# An antibody Fv against a Clostridiales DUF3006 protein

The starting design was an antibody Fv that sat across helices and a strand of its target, a DUF3006 domain-containing protein from a Clostridiales bacterium.

Target sequence: MIDRFLSYSLRWACPIKLVYLQDGQMKTGNITVVSLGEDSFEYTTARKKTPQTMQVADVLAASYARGDDGDTLKKERQAQEKETDEG

Starting design: VH: EVQLVESGGGLVQPGGSLRLSCAASGFTISSYPMHWVRQAPGKGLEWVASIILRSGSTSYADSVKGRFTISADTSKNTAYLQMNSLRAEDTAVYYCARGKEYEPGTRPGSYVPVIAYWGQGTLVTVSS VL: DIQMTQSPSSLSASVGDRVTITCRASQSISYYLAWYQQKPGKAPKLLIYSASNLQSGVPSRFSGSRSGTDFTLTISSLQPEDFATYYCQQLATRRLTFGQGTKVEIK

Predicted starting complex, target first:
Amino acid sequence: MIDRFLSYSLRWACPIKLVYLQDGQMKTGNITVVSLGEDSFEYTTARKKTPQTMQVADVLAASYARGDDGDTLKKERQAQEKETDEG
Amino acid sequence: EVQLVESGGGLVQPGGSLRLSCAASGFTISSYPMHWVRQAPGKGLEWVASIILRSGSTSYADSVKGRFTISADTSKNTAYLQMNSLRAEDTAVYYCARGKEYEPGTRPGSYVPVIAYWGQGTLVTVSS
Amino acid sequence: DIQMTQSPSSLSASVGDRVTITCRASQSISYYLAWYQQKPGKAPKLLIYSASNLQSGVPSRFSGSRSGTDFTLTISSLQPEDFATYYCQQLATRRLTFGQGTKVEIK
């Protein structure tokens, strides 16, 4: 589940909302993924453009950012399928 | 049918400029990551640049950063590569490419910028 | 940038042979890897994405696998139309790097 949001952020270069642990405390914020690894990922924020690293294990939840419908490719694929059927 | 048609290649002197065009059909370019990938004669594939119109993000290979600019015109459904300060090592076939569509039931990796559709390529020759 | 080291650079094989091509990533990229086939004078064609998923229309004799940062493309029984150059590509960043390529030639 969290992998989906990390990949989405990488693909679109867009922010996602994370709930995560930092120094044992729960925090929430928008991040944009720049690199994905097995156990960790690099990200930027609106305030800090230099890449930072977070462990995937420290991410408690992920969601789309405010105003993001989350599935632009699904909408386009559905429209393409309708065009094919009608043609 | 997804189609990508490159144009604007040709012979140019070192230090010169060219603008490549990629006319897209069968999809809206703002809905997919768009890429330029080049291949020098007899050599391998080298990614050059990408644009994600949805976010306004652009990315460049270090070999072209500062000299090349990727852009798009959504009203013409066309992507562009402006190439300035051209060098002999920029000689290559330049491909326009589109990211893969999401496939239902696949792993989230289908959201990453994988390239699924390629144009025929346009040749750029940089020579005195 | 993530370096992709592909091997071998070329190989010779006969129709019906099992062929294995390897890519190694310079850092962890999880399963974010694609394989492409390119025939002379043609654009590349996507074969495999996410390390092991076959693209639509690709024959089942092609398969992909992963062990850590090592990725393998296998052709279980080489066919005449499979003589081509193969490339891997990392998908773990937006700065897409390719392996150097592997040319598969008729023996």

Every structure and binding effect described here was computed, not measured. Numbering is sequential along each chain; binder residues are marked VH or VL, and the others belong to the target.

VH covered the helices. VH P33, VH I52 and VH R54 surrounded target W12, while CDR-H3 lay along the stretch from D3 to R11. VL met the strand, where VL A92 made a backbone-to-backbone hydrogen bond with target L36. Nearby, VL R94 linked the backbones of target L10 and V33, and framework residue VL R66 formed a salt bridge with target E38.

## The strand at L36 and the neighboring helix

VL A92→D, in CDR-L3, left the predicted hold on the target far looser than that of the starting design, the first incumbent. Alanine had paired its backbone with target L36, whereas the mutant could not be placed reliably. Burying a charge beside target L10 and L36 may have been too costly.

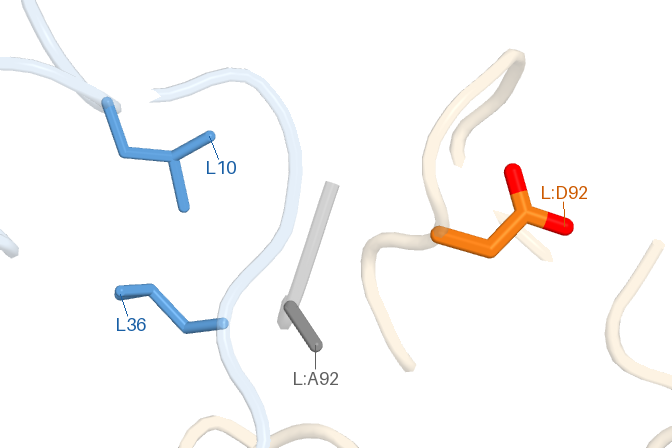
VL A92→D laid onto the earlier pose, with the old side chain gray, the new one orange, and target L10 and L36 blue. Each close-up shows one of several predicted models, with close polar atoms joined by dashes; the description keeps to bonds found in a majority of the models.

The mutant combining VH S31→K, VH P33→M, VH Y111→M and VL T93→Y was predicted to bind far worse than the incumbent. VH S31 had only grazed the target, but VH P33 had rested against R11 and W12, VH Y111 against R4 and S7, and VL T93 against S35. No dependable complex emerged, and the loss could not be assigned to any one mutation.

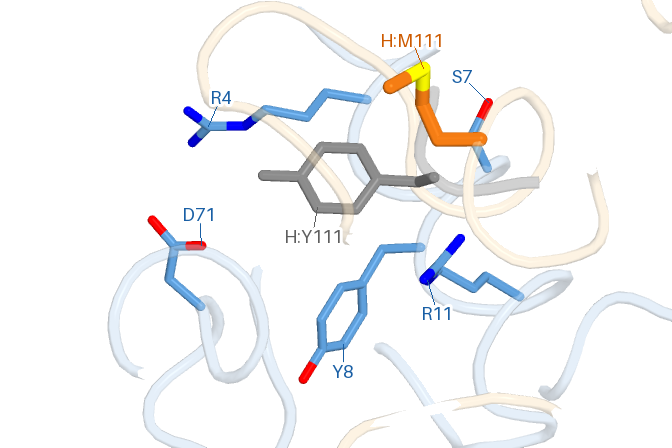
VH Y111→M laid onto the earlier pose, near target R4, S7, Y8 and R11.

Incorporating VL A92→F sharply reduced the computed affinity. The pairing with target L36 gave way to an uncertain binding geometry. Phenylalanine is uncharged, so charge alone could not explain this position's sensitivity; a ring probably needed more room than the paired backbones allowed.

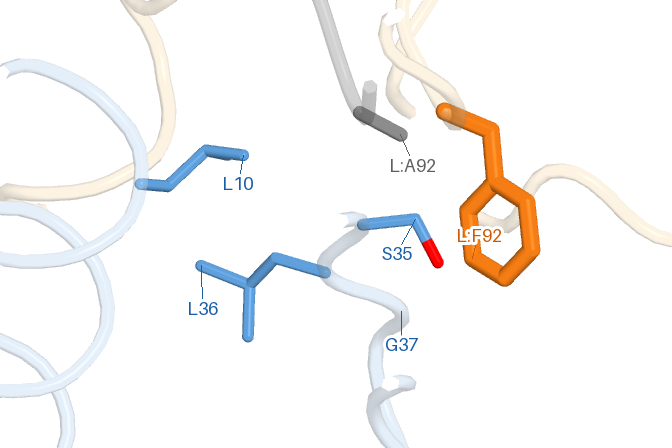
VL A92→F beside target L10, S35, L36 and G37.

Introducing VH G99→Q into CDR-H3 increased the predicted affinity, and this mutant became the incumbent. Glutamine, like glycine before it, only brushed target R11, which also lost its packing with VH P33 and its hydrogen bond to the VH Y111 backbone. These contacts did not explain the gain, though replacing a flexible glycine may have steadied the loop.

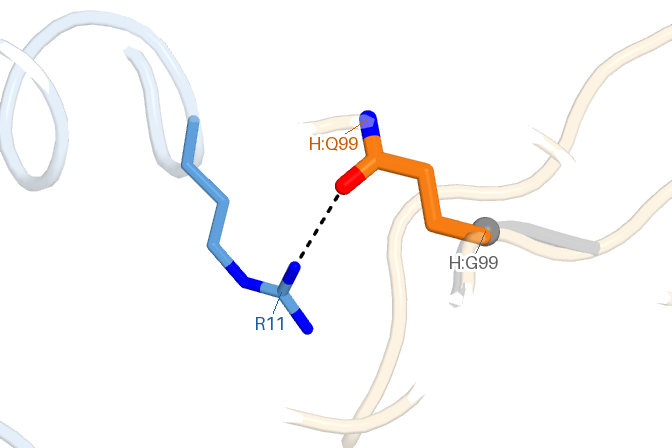
VH G99→Q near target R11.

With VL A92→Y, modelled binding came out far weaker than for the incumbent. Where alanine had bonded to the backbone of target L36, tyrosine yielded no trustworthy arrangement. Its hydroxyl did not rescue the aromatic ring, consistent with a shortage of space.

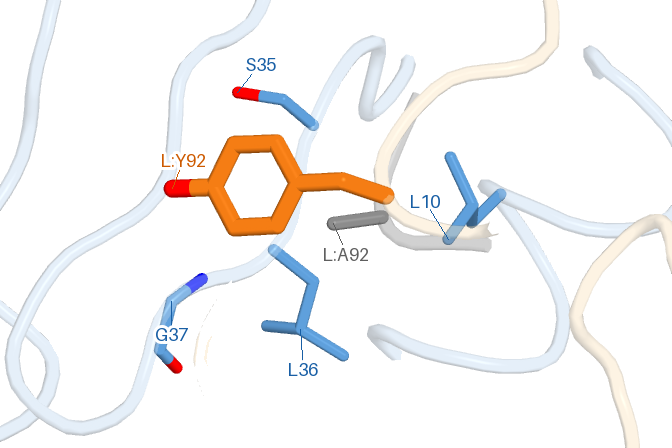
VL A92→Y beside target L10, S35, L36 and G37.

## The VH loops and the helical face

VH G105→T appeared inconsequential for predicted binding, and the incumbent stayed. Neither residue made a lasting target contact from this part of CDR-H3. Packing appeared elsewhere, including VH R54 against target T72 and VH P108 against target D3, but brought no net advantage.

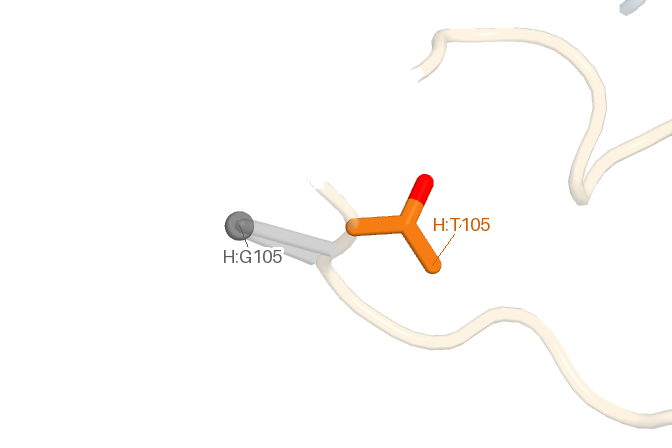
VH G105→T with the old binder laid onto the new pose and no target residue close enough to draw.

Together, VH R54→K, VH G105→T, VH P113→G and VL R95→E left the predicted hold tighter, and all were carried into the new incumbent. In CDR-H2, VH K54 kept arginine's hydrogen bond to target Y8, its packing on W12 and its salt bridge with D68. It stopped packing on Y8 but now lay against T72 and hydrogen-bonded to it. Lysine suits such a site because its hydrocarbon stem can cover a ring while its charged tip reaches polar partners.

VH G113 gave up proline's contact with target R11, while VH P33 and VH V112 gained packing there, the latter also on L10. Neither VH position 105 nor VL position 95 steadily touched the target before or after. No single mutation could be credited, although VH G105→T had done little alone.

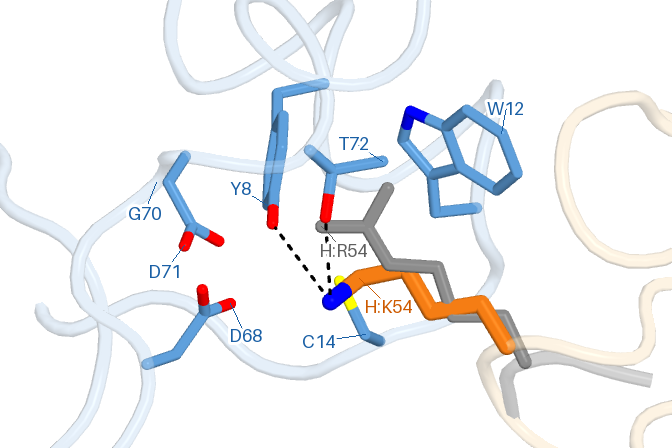
VH R54→K among target Y8, W12, D68 and T72.

Against this incumbent, the CDR-H1 mutant VH F27→L was predicted to bind about equally well and was not kept. Phenylalanine had skimmed target E83, and leucine made no steady contact. The binder shifted, bringing VH S55 against target A13 but losing the hydrogen bonds that VH Q99 and the VH K100 backbone had by then been making to R11. The gains and losses may have offset each other.

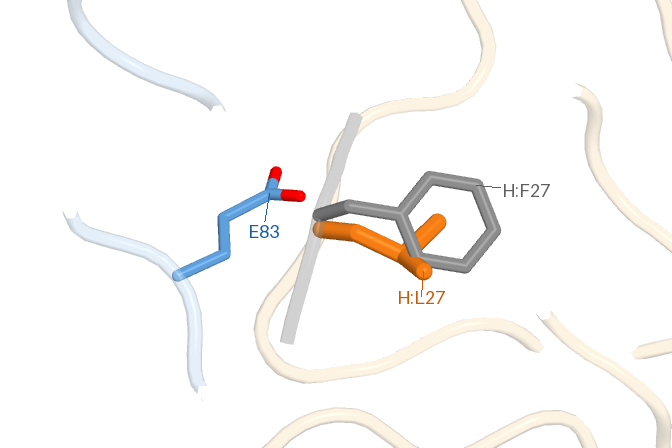
VH F27→L near target E83.

Incorporating VH Y111→R did not appreciably alter the computed affinity, so tyrosine remained. In the incumbent it had leaned on target R11; arginine leaned on R4 instead, and VH P33 lost its packing on R11. An aromatic ring seemed dispensable at this CDR-H3 position.

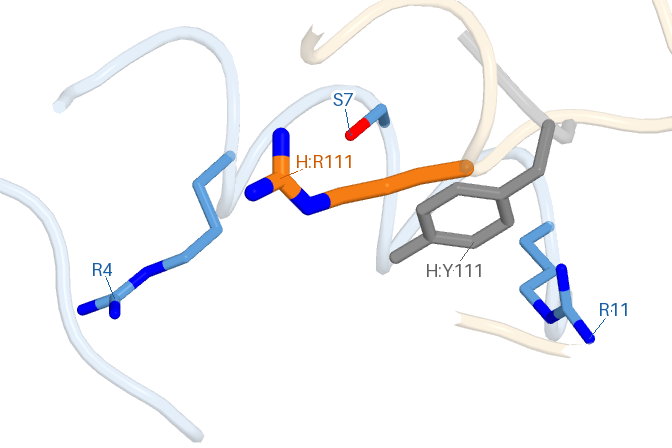
VH Y111→R near target R4, S7 and R11, with the old binder laid onto the new pose.

## Around target L10 and E76

Introducing VL L91→D into CDR-L3 increased the predicted affinity, making this mutant the incumbent. Both side chains made only glancing contact with target L10, and the changes appeared in VH. VH Y102 gained packing on target R11, VH S110 hydrogen-bonded to S7, and the VH Y111 backbone bonded to R11. In exchange, R11 lost its packing with VH P33 and its bonds to VH Q99 and VH K100. The aspartate may therefore have acted indirectly, by changing how CDR-H3 settled on the helix.

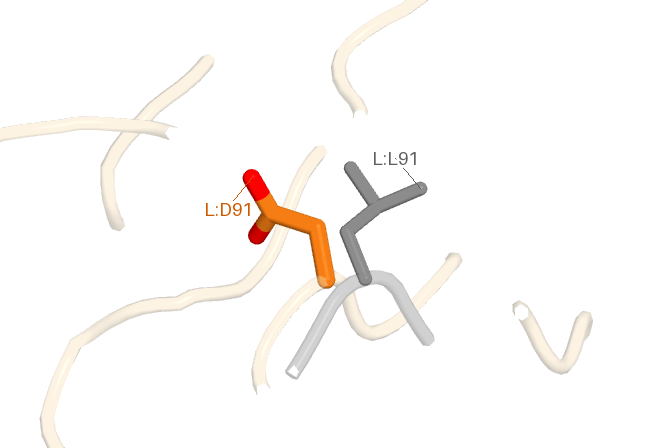
VL L91→D, with no target residue close enough to draw.

With VH F27→Y, modelled binding came out about equal to that of the incumbent, which was retained. Phenylalanine's faint contacts with target Q80 and E83 disappeared, as did the bond from VH S110 to target S7. As with leucine, the result suggested that this peripheral position contributed little.

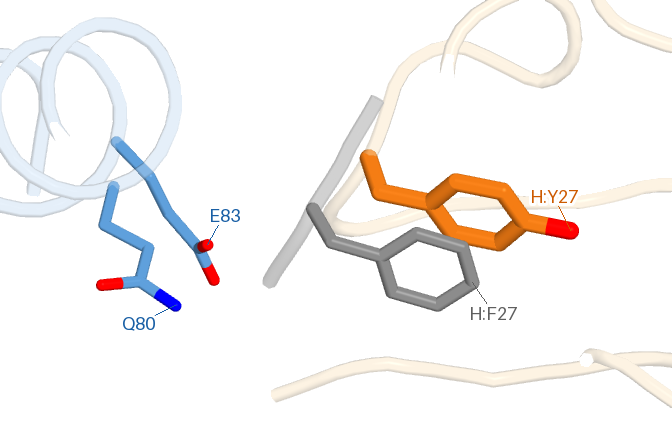
VH F27→Y near target Q80 and E83.

VH Y32→S, also in CDR-H1, appeared to make little difference to predicted binding and was not adopted. Tyrosine had both packed against and hydrogen-bonded to target E76, whereas serine merely grazed W12. The binder also shifted and lost the VH S110 bond to S7. A convincing-looking contact with E76 thus seemed expendable.

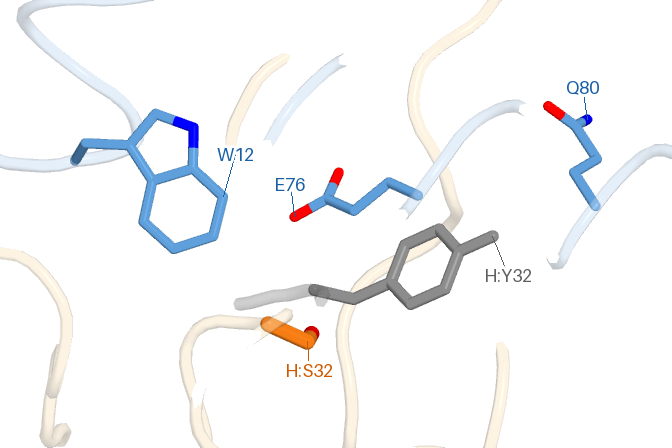
VH Y32→S near target W12, E76 and Q80.

## CDR-L3 between helix and strand

VL R94→L left the predicted grip far looser than the incumbent's. Arginine had hydrogen-bonded to the backbones of target L10 and V33 while packing against L10 and A13. Leucine only brushed L10, R11, A13 and V34; the binder shifted, and VH V112 lost its packing on S7 and L10. A leucine side chain cannot donate hydrogen bonds, so the mutation probably removed an anchor joining the binder to both helix and strand.

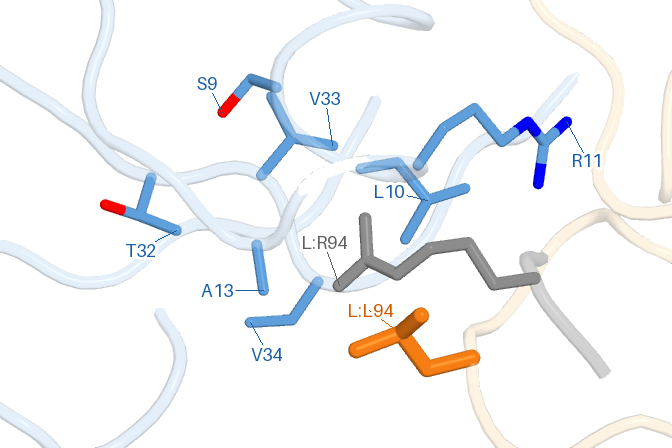
VL R94→L among target L10, R11, A13, V33 and V34.

Compared with the incumbent, VL A92→L was predicted to bind far worse. Leucine packed against target L36, but the backbone hydrogen bond was gone. The binder moved, also breaking the bond from VL S28 to the backbone of target E38. The larger side chain plausibly held the backbones apart, a cost that hydrophobic contact could not repay.

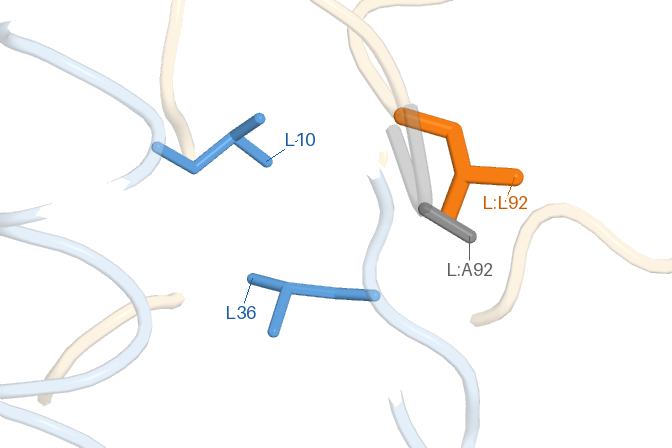
VL A92→L beside target L10 and L36.

Incorporating VL R94→Y greatly reduced the expected affinity, and the incumbent stood. Arginine's bridge between target L10 and V33 had no identifiable replacement, since the mutant's placement was unreliable. Tyrosine can donate a hydrogen bond, but like leucine it lacks arginine's charge and flexible reach with several donors, which this site apparently needed.

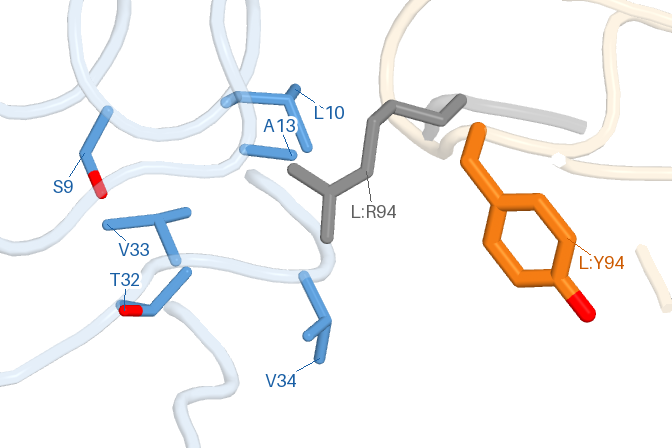
VL R94→Y laid onto the earlier pose, near target L10, A13 and V33.

## The interface as a whole

The best design was the incumbent established by VL L91→D, which also carried VH R54→K, VH G99→Q, VH G105→T, VH P113→G and VL R95→E. It was predicted to bind far better than the start, and its interface was modelled with confidence.

Final design: VH: EVQLVESGGGLVQPGGSLRLSCAASGFTISSYPMHWVRQAPGKGLEWVASIILKSGSTSYADSVKGRFTISADTSKNTAYLQMNSLRAEDTAVYYCARQKEYEPTTRPGSYVGVIAYWGQGTLVTVSS VL: DIQMTQSPSSLSASVGDRVTITCRASQSISYYLAWYQQKPGKAPKLLIYSASNLQSGVPSRFSGSRSGTDFTLTISSLQPEDFATYYCQQDATRELTFGQGTKVEIK

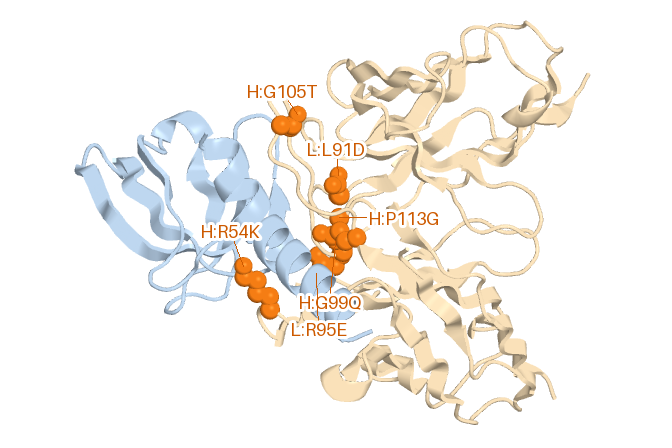
The whole final complex, with the target pale blue, the binder pale orange, and side chains that differ from the start as orange spheres.

Above all, the predictions favored preserving the CDR-L3 anchors: a small alanine at VL 92, pairing its backbone with target L36, and arginine at VL 94, reaching the backbones of target L10 and V33. On the helical face, the favored design enclosed target W12 with VH P33 and VH I52, offered D68 a long, positive side chain at VH 54, and laid hydrophobic VH V112 against S7, L10 and R11.

The predictions also favored glutamine at VH 99 and aspartate at VL 91, possibly for their influence on CDR-H3, while lysine at VH 54 was supported only as part of a group. VH 27, VH 32, VH 105 and VH 111 tolerated the single mutations tried. The changes to avoid were added bulk or negative charge at VL 92 and the loss of arginine at VL 94.